The target is a DUF4286 family protein from Bacteroidales.

Target sequence, possibly a single domain: MSNFVTVMIIYNTTFHVSDEVERMFLDYIRLQYVPMATADGIMNNPILTRVMGSAHDGGMSYALQMQAESVKELQKWCLGTGKTLSARISTHFGNSVVGFTTMMDVIDIK

Starting nanobody, numbered sequentially along the chain: QVQLQESGGGLVQAGGSLRLSCAASGRTFSIFNMGWYRQAPGKERELVATITSSGLAEYADSVRGRFTIARDNAKNTVYLQMNSLNPEDTAVYYCNALEVRPRSMTFYDYWGQGTQVTVSS

Predicted complex (target, then binder):
Amino acid sequence: MSNFVTVMIIYNTTFHVSDEVERMFLDYIRLQYVPMATADGIMNNPILTRVMGSAHDGGMSYALQMQAESVKELQKWCLGTGKTLSARISTHFGNSVVGFTTMMDVIDIK
Amino acid sequence: QVQLQESGGGLVQAGGSLRLSCAASGRTFSIFNMGWYRQAPGKERELVATITSSGLAEYADSVRGRFTIARDNAKNTVYLQMNSLNPEDTAVYYCNALEVRPRSMTFYDYWGQGTQVTVSS
């Protein structure tokens, strides 16, 4: 029988950002991306990090992590806000920002 | 590319049961969160049930206790067991797959063409 307990989800996007657009990208994440991503309350607790040792090809990697409280809400977000945000990054930055997303369900280790 | 094919829909009397199947082809099935959605005439498509790639299931409140989602990664198939059906469950049921590790910033979801479930009183 499947587990019905609420599952915490980590949604991580790692961006590789060319040096030429770095300031614009970081401003965009803080001022546009994160406010839109969290506006409906589905995604919460945003954390933006710079990836240590990621300098290469004239760029640097950054990871943005957010949390959702259920798979059901994650799916809703992905089919709506998530698609819009992905399209906007591509429109604003083209190939100067590339990356990938990983969705992870949290395992209790206590 | 991933292709999804639903089956198992049909006409059933209220109180009856159906089992929907969704067979996936293409990329490795184990890297997807699977779900069932439904759309009744005049209504928006709504989430019915989801199951993560690790096997954790969640349900819409309207179907909790009556519907069970399960996955068989060896057969690349997800199932929806629907019990105690009522006329309000009448809808086209769609299978959905959401890739949990997209290789780009653009993640992809995939949809089947749908299977009709009709519950008569």

All structures and binding outcomes here are predictions drawn from modeled interfaces, and none was measured.

## Variant 1: Val100

With arginine in place of the binder's Val100, in CDR3, predicted association was disfavored relative to the parent, the starting design. Valine had packed against target Met103 and formed a backbone hydrogen bond with it. The variant could not be placed reliably, so a poor fit for the long, charged side chain is only a guess.

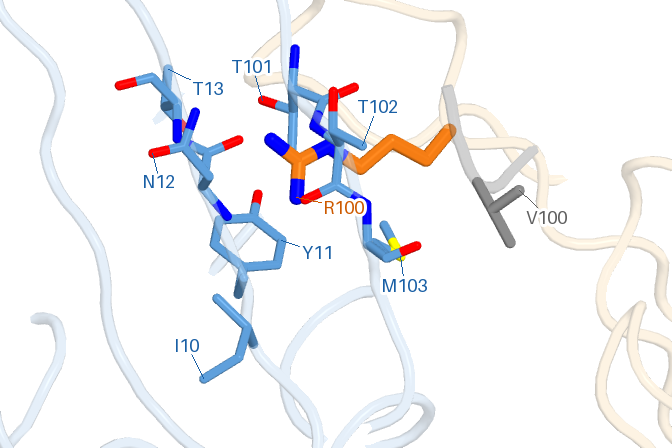
Arginine in place of Val100, overlaid on the parent's pose near target Thr101 and Met103, with the old side chain gray, the new one orange and target residues blue. These views use one predicted model apiece and draw its polar contacts as dashes; only those that persist from model to model count as bonds in the text.

## Variant 2: Leu56

With glycine in place of Leu56, in CDR2, the target was predicted to be held more weakly. Leucine had rested against target Val7 and Asp105, packing that glycine cannot supply. That loss may be the cause, but this pose was also uncertain.

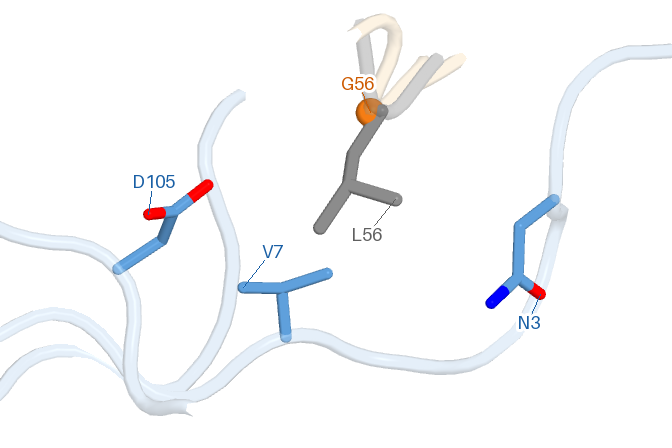
Glycine in place of Leu56, overlaid on the parent's pose near target Val7 and Asp105.

## Variant 3: Glu99

For phenylalanine in place of Glu99, in CDR3, the predicted binding outlook was negative. Glutamate had only grazed target Met103, and no dependable pose emerged for the variant, so the contacts offered no explanation.

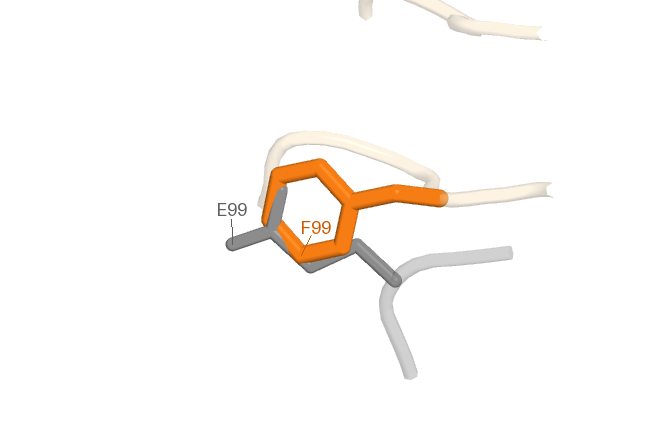
Phenylalanine in place of Glu99, with no target residue close enough to draw.

## Variant 4: Tyr59

Glycine in place of Tyr59, in CDR2, gave a predicted association favored over the parent's. Tyrosine had packed against target Phe4, whereas glycine only brushed target Lys72. That lysine gained packing from the binder's Thr50 and a salt bridge with its Asp61, though some packing elsewhere lapsed. Removing the ring may have let the binder settle differently. This variant became the parent.

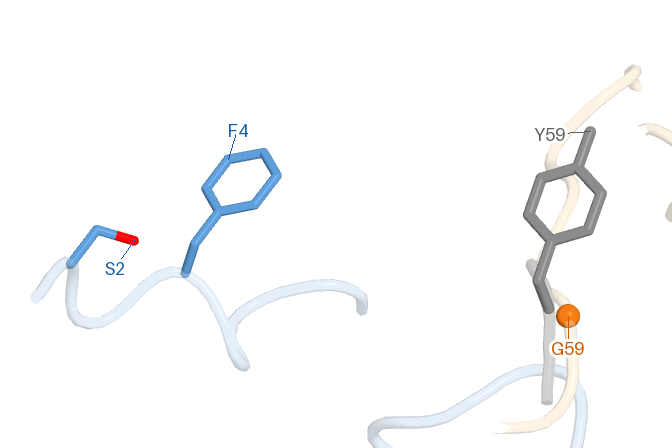
Glycine in place of Tyr59, near target Ser2 and Phe4.

## Variant 5: Leu98

With phenylalanine in place of Leu98, in CDR3, the target was predicted to be held far more tightly. In the parent, leucine had packed only against target Cys78. The ring also reached Gln75, Leu79 and Met103, apparently filling a largely nonpolar patch between helix and strand.

The pose shifted, giving up the new Lys72 contacts while the binder's Ala49, Leu56 and Ala57 met target Phe4, Val7 and Asn3, respectively. Phe98 joined Gly59 in the parent.

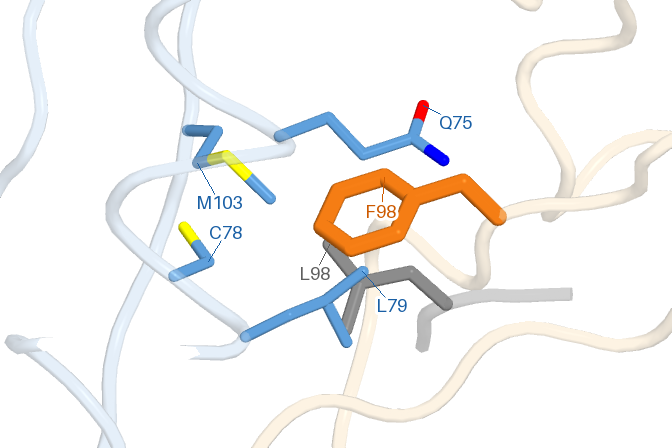
Phenylalanine in place of Leu98, beside target Gln75, Cys78, Leu79 and Met103.

## Variant 6: Arg103

The predicted binding outlook for glycine in place of Arg103, in CDR3, was strongly negative. Arginine had made only slight contact with target Phe100, and glycine merely skimmed Gly99 and Phe100. Yet the pose moved, and the binder's Ala49 and Ala57 lost their packing at the target's N-terminus. Glycine may have loosened a loop that set the binder's orientation.

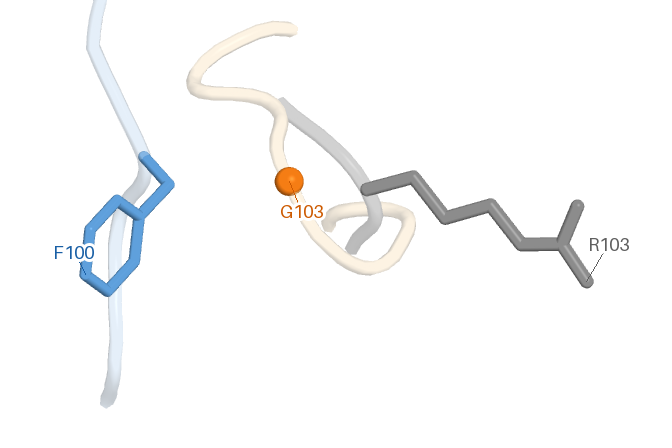
Glycine in place of Arg103, near target Phe100.

## Variant 7: Gly59

For the binder carrying leucine in place of Gly59, predicted association was strongly disfavored. Glycine had lightly touched target Phe4. Leucine found no stable contact, and the binder's Ala49 and Ala57 both lost their packing against that ring. Together with the earlier tyrosine result, this suggested that bulk here obstructed a close approach.

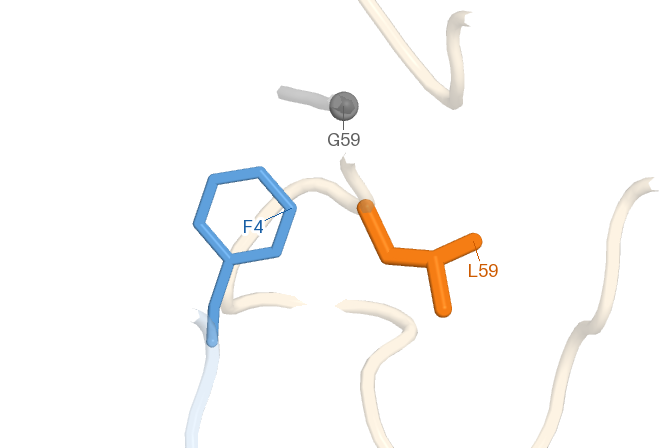
Leucine in place of Gly59, near target Phe4.

## Variant 8: Thr52

With proline in place of Thr52, in CDR2, a much weaker hold on the target was predicted. Threonine had packed against target Val71, while proline made no lasting contact. The binder's Leu56 also left target Asp105, and its Gly65 lost hydrogen bonds to target Met1 and Ser2. Proline's constrained backbone may have distorted CDR2.

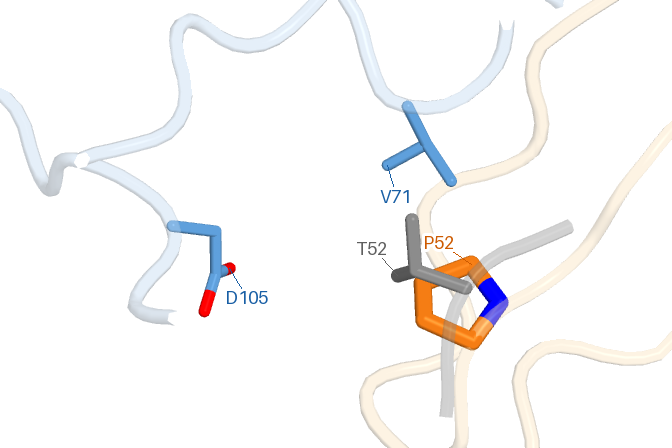
Proline in place of Thr52, near target Val71 and Asp105.

## Variant 9: Phe98

Valine in place of Phe98 had a sharply negative predicted binding outlook. Of the ring's partners on the target, Gln75, Cys78, Leu79 and Met103, valine kept only Leu79, presumably being too short to span the patch. The Lys72 contacts returned, but the binder's Ala49 and Ala57 lost contacts with the target's N-terminal segment.

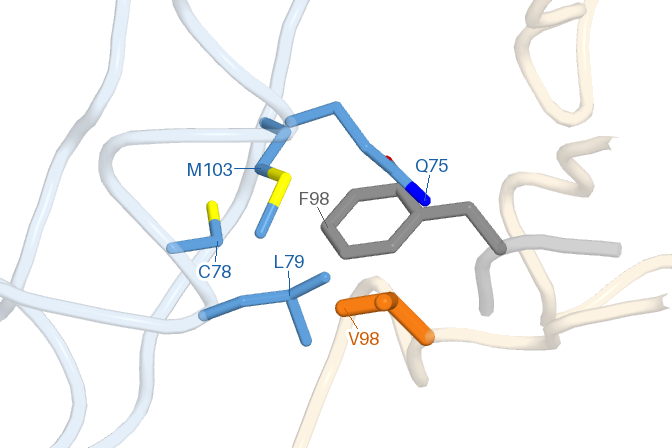
Valine in place of Phe98, near target Gln75, Cys78, Leu79 and Met103.

## Variant 10: Thr106

With leucine in place of Thr106, in CDR3, predicted association fell far below the parent's. Threonine had packed against target Lys83, whereas leucine just reached Ser86. A larger, nonpolar side chain may have suited this polar stretch of helix poorly, though the small change in contacts hardly explained so large a drop.

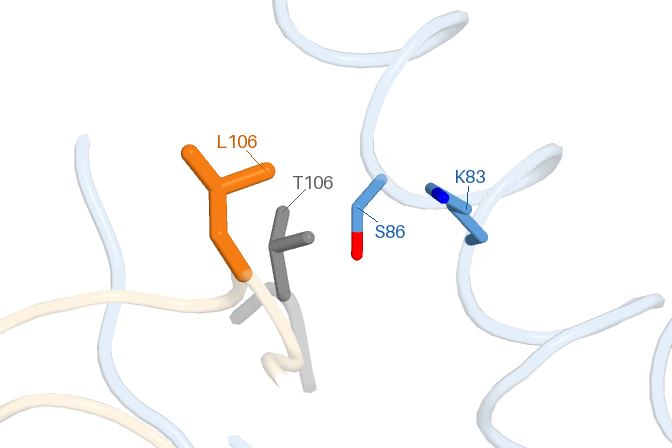
Leucine in place of Thr106, near target Lys83 and Ser86.

## Variant 11: Phe98

With tyrosine in place of Phe98, the target was expected to be held far more weakly. The ring still met target Gln75, Cys78 and Leu79 but lost Met103. The pose shifted, breaking packing against target Asn3, Phe4 and Val7. The added hydroxyl probably fitted badly in the nonpolar patch, and new hydrogen bonds from the binder's Tyr37 and Thr50 to target Gln75 did not compensate.

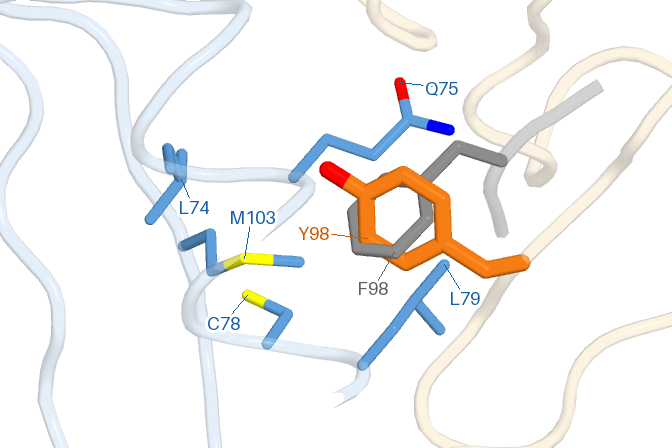
Tyrosine in place of Phe98, near target Leu74, Gln75, Cys78, Leu79 and Met103.

## Variant 12: Met105

For histidine in place of the binder's Met105, in CDR3, the modeled binding outlook was strongly negative. Methionine had packed against target Thr13, Phe15, Ile89 and Gly99. Histidine lost the first three, lying instead against Ser86, Gly99 and Phe100 and hydrogen bonding to Thr101 and the Gly99 backbone. These polar bonds seemed a poor exchange for a flexible, hydrophobic side chain.

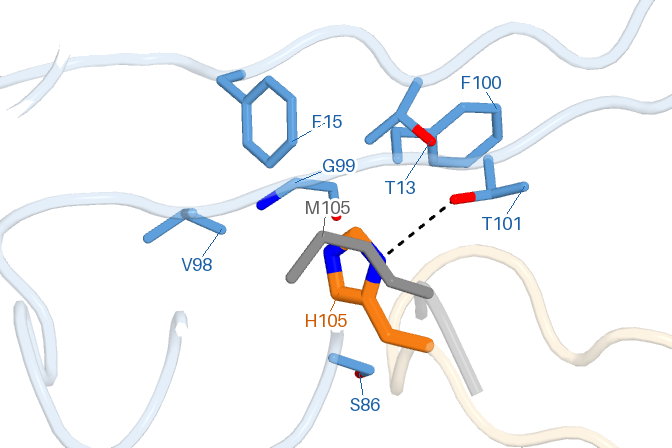
Histidine in place of Met105, near target Thr13, Phe15, Ser86, Gly99 and Thr101.

## Variant 13: Asn96

Tyrosine in place of Asn96, at the base of CDR3, was predicted to favor association relative to the parent. Asparagine's hydrogen bond to target Gln75 gave way to glancing contact with Gln75 and Leu79. The binder's Thr52 gained a hydrogen bond to target Asp105, but that had also appeared with His105, so the contacts left the gain unexplained. Tyr96 was carried forward with Gly59 and Phe98.

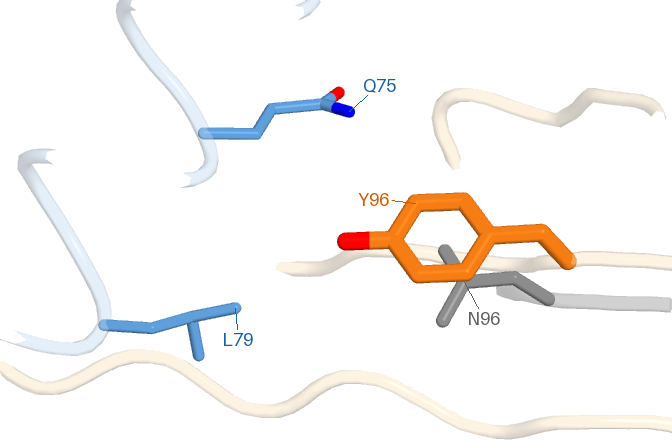
Tyrosine in place of Asn96, near target Gln75 and Leu79.

## Variant 14: Asp109

With glutamate in place of Asp109, in CDR3, the predicted hold on the target weakened. Both acids packed against target Leu79, and the variant even added contacts elsewhere with target Gln75 and Met103. The contacts did not account for the preference for the shorter side chain.

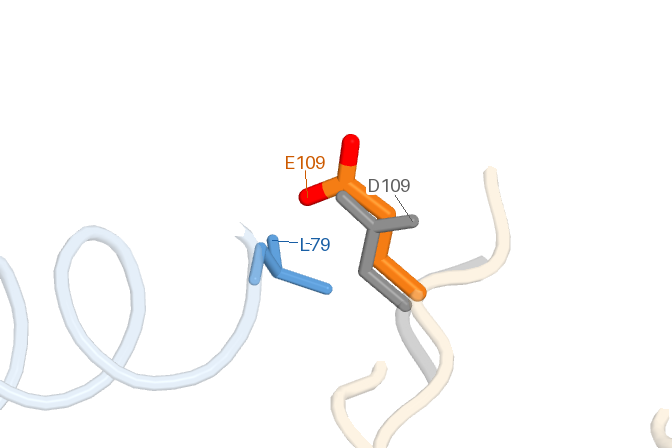
Glutamate in place of Asp109, beside target Leu79.

## Variant 15: Arg103

On the Tyr96 parent, glycine in place of Arg103 had a strongly negative predicted binding outlook. Here arginine had packed against target Phe100, while glycine scarcely reached it or Gly99. The pose moved again, costing packing against target Phe4 and hydrogen bonds to Gln75 and Asp105. The repeat supported a role for arginine in positioning the binder.

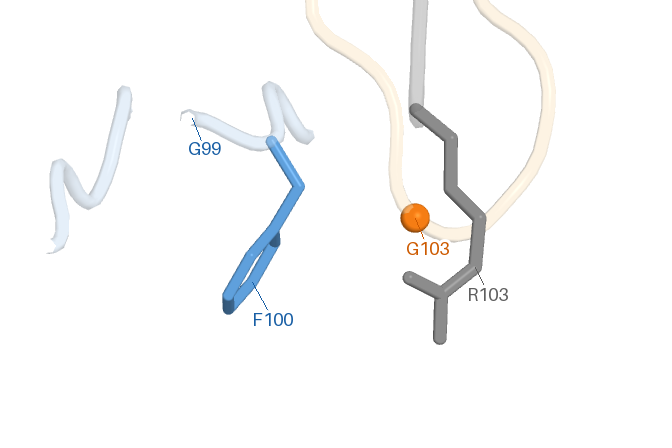
Glycine in place of Arg103, near target Gly99 and Phe100.

## Variant 16: Pro102

For the binder carrying glycine in place of Pro102, in CDR3, predicted association was on par with the parent. Proline had packed against target Phe100 and shared a backbone hydrogen bond with Thr101, and glycine retained only faint contact with each. The binder's Met105 gave up other contacts but regained target Thr13, Phe15 and Ile89, perhaps offsetting the loss. The parent kept proline.

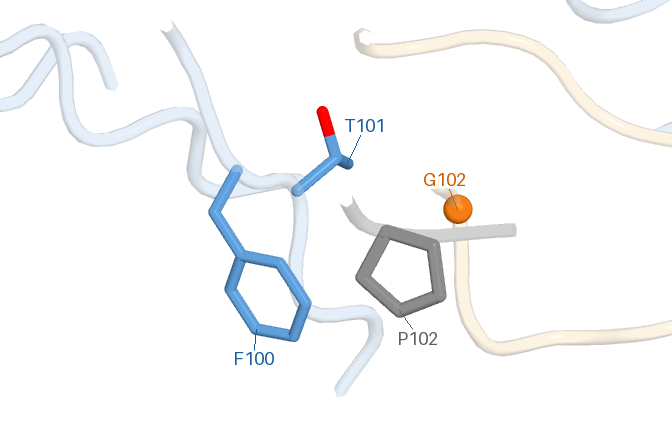
Glycine in place of Pro102, near target Phe100 and Thr101.

## Variant 17: Phe98

With leucine restored in place of Phe98, the target was predicted to be held more weakly. Leucine made only marginal contact with target Gln75 and Met103 and no longer packed against Cys78 or Leu79. Like valine, it appeared to underfill the patch, and new hydrogen bonds elsewhere did not make up the difference.

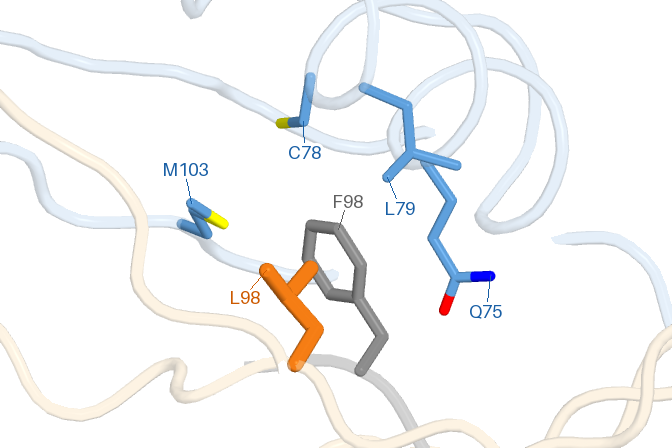
Leucine in place of Phe98, near target Gln75, Cys78, Leu79 and Met103.

## What the predictions favored

The best design was variant 13, carrying Gly59, Tyr96 and Phe98. Its modeled interface was confident, and its predicted binding was far better than the starting design's.

Final sequence: QVQLQESGGGLVQAGGSLRLSCAASGRTFSIFNMGWYRQAPGKERELVATITSSGLAEGADSVRGRFTIARDNAKNTVYLQMNSLNPEDTAVYYCYAFEVRPRSMTFYDYWGQGTQVTVSS

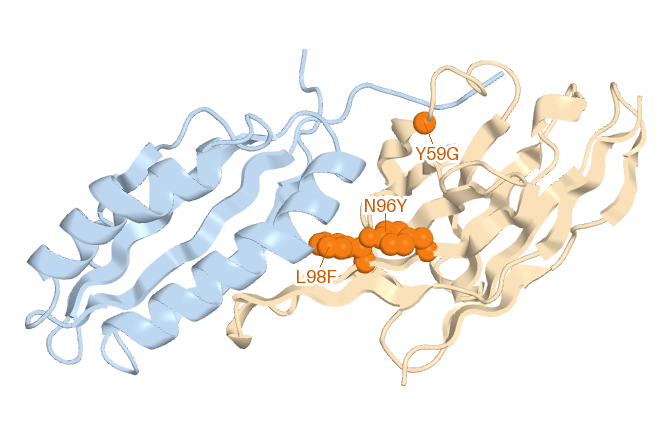
The final complex, with the target pale blue, the binder pale orange and side chains that differ from the start as orange spheres.

The predictions most clearly favored phenylalanine at binder position 98, spanning target Gln75, Cys78, Leu79 and Met103. Smaller aliphatic residues and tyrosine both did worse. Around it, they favored Met105 over histidine, Arg103 over glycine and Thr106 over leucine. Tyr96 and Asp109 were preferred for unclear reasons, while position 102 tolerated glycine. The binder's Phe107 packed broadly, including against target Tyr11, Cys78 and Lys83, but was never varied.

The other side of the interface joined CDR2 and the adjacent framework to the target's N-terminal segment, Val71, Lys72 and Asp105. There the predictions favored glycine at binder position 59, which seemed to leave room for target Phe4, and threonine over proline at 52. With less certain structural support, they also favored keeping Leu56 and, in CDR3, Glu99 and Val100.

Overall, the models favored well-fitted nonpolar packing and a close approach to the target's N-terminus. They argued against adding bulk at position 59, constraining CDR2 with proline at 52, or trading hydrophobic contact at 98 or 105 for extra hydrogen bonds.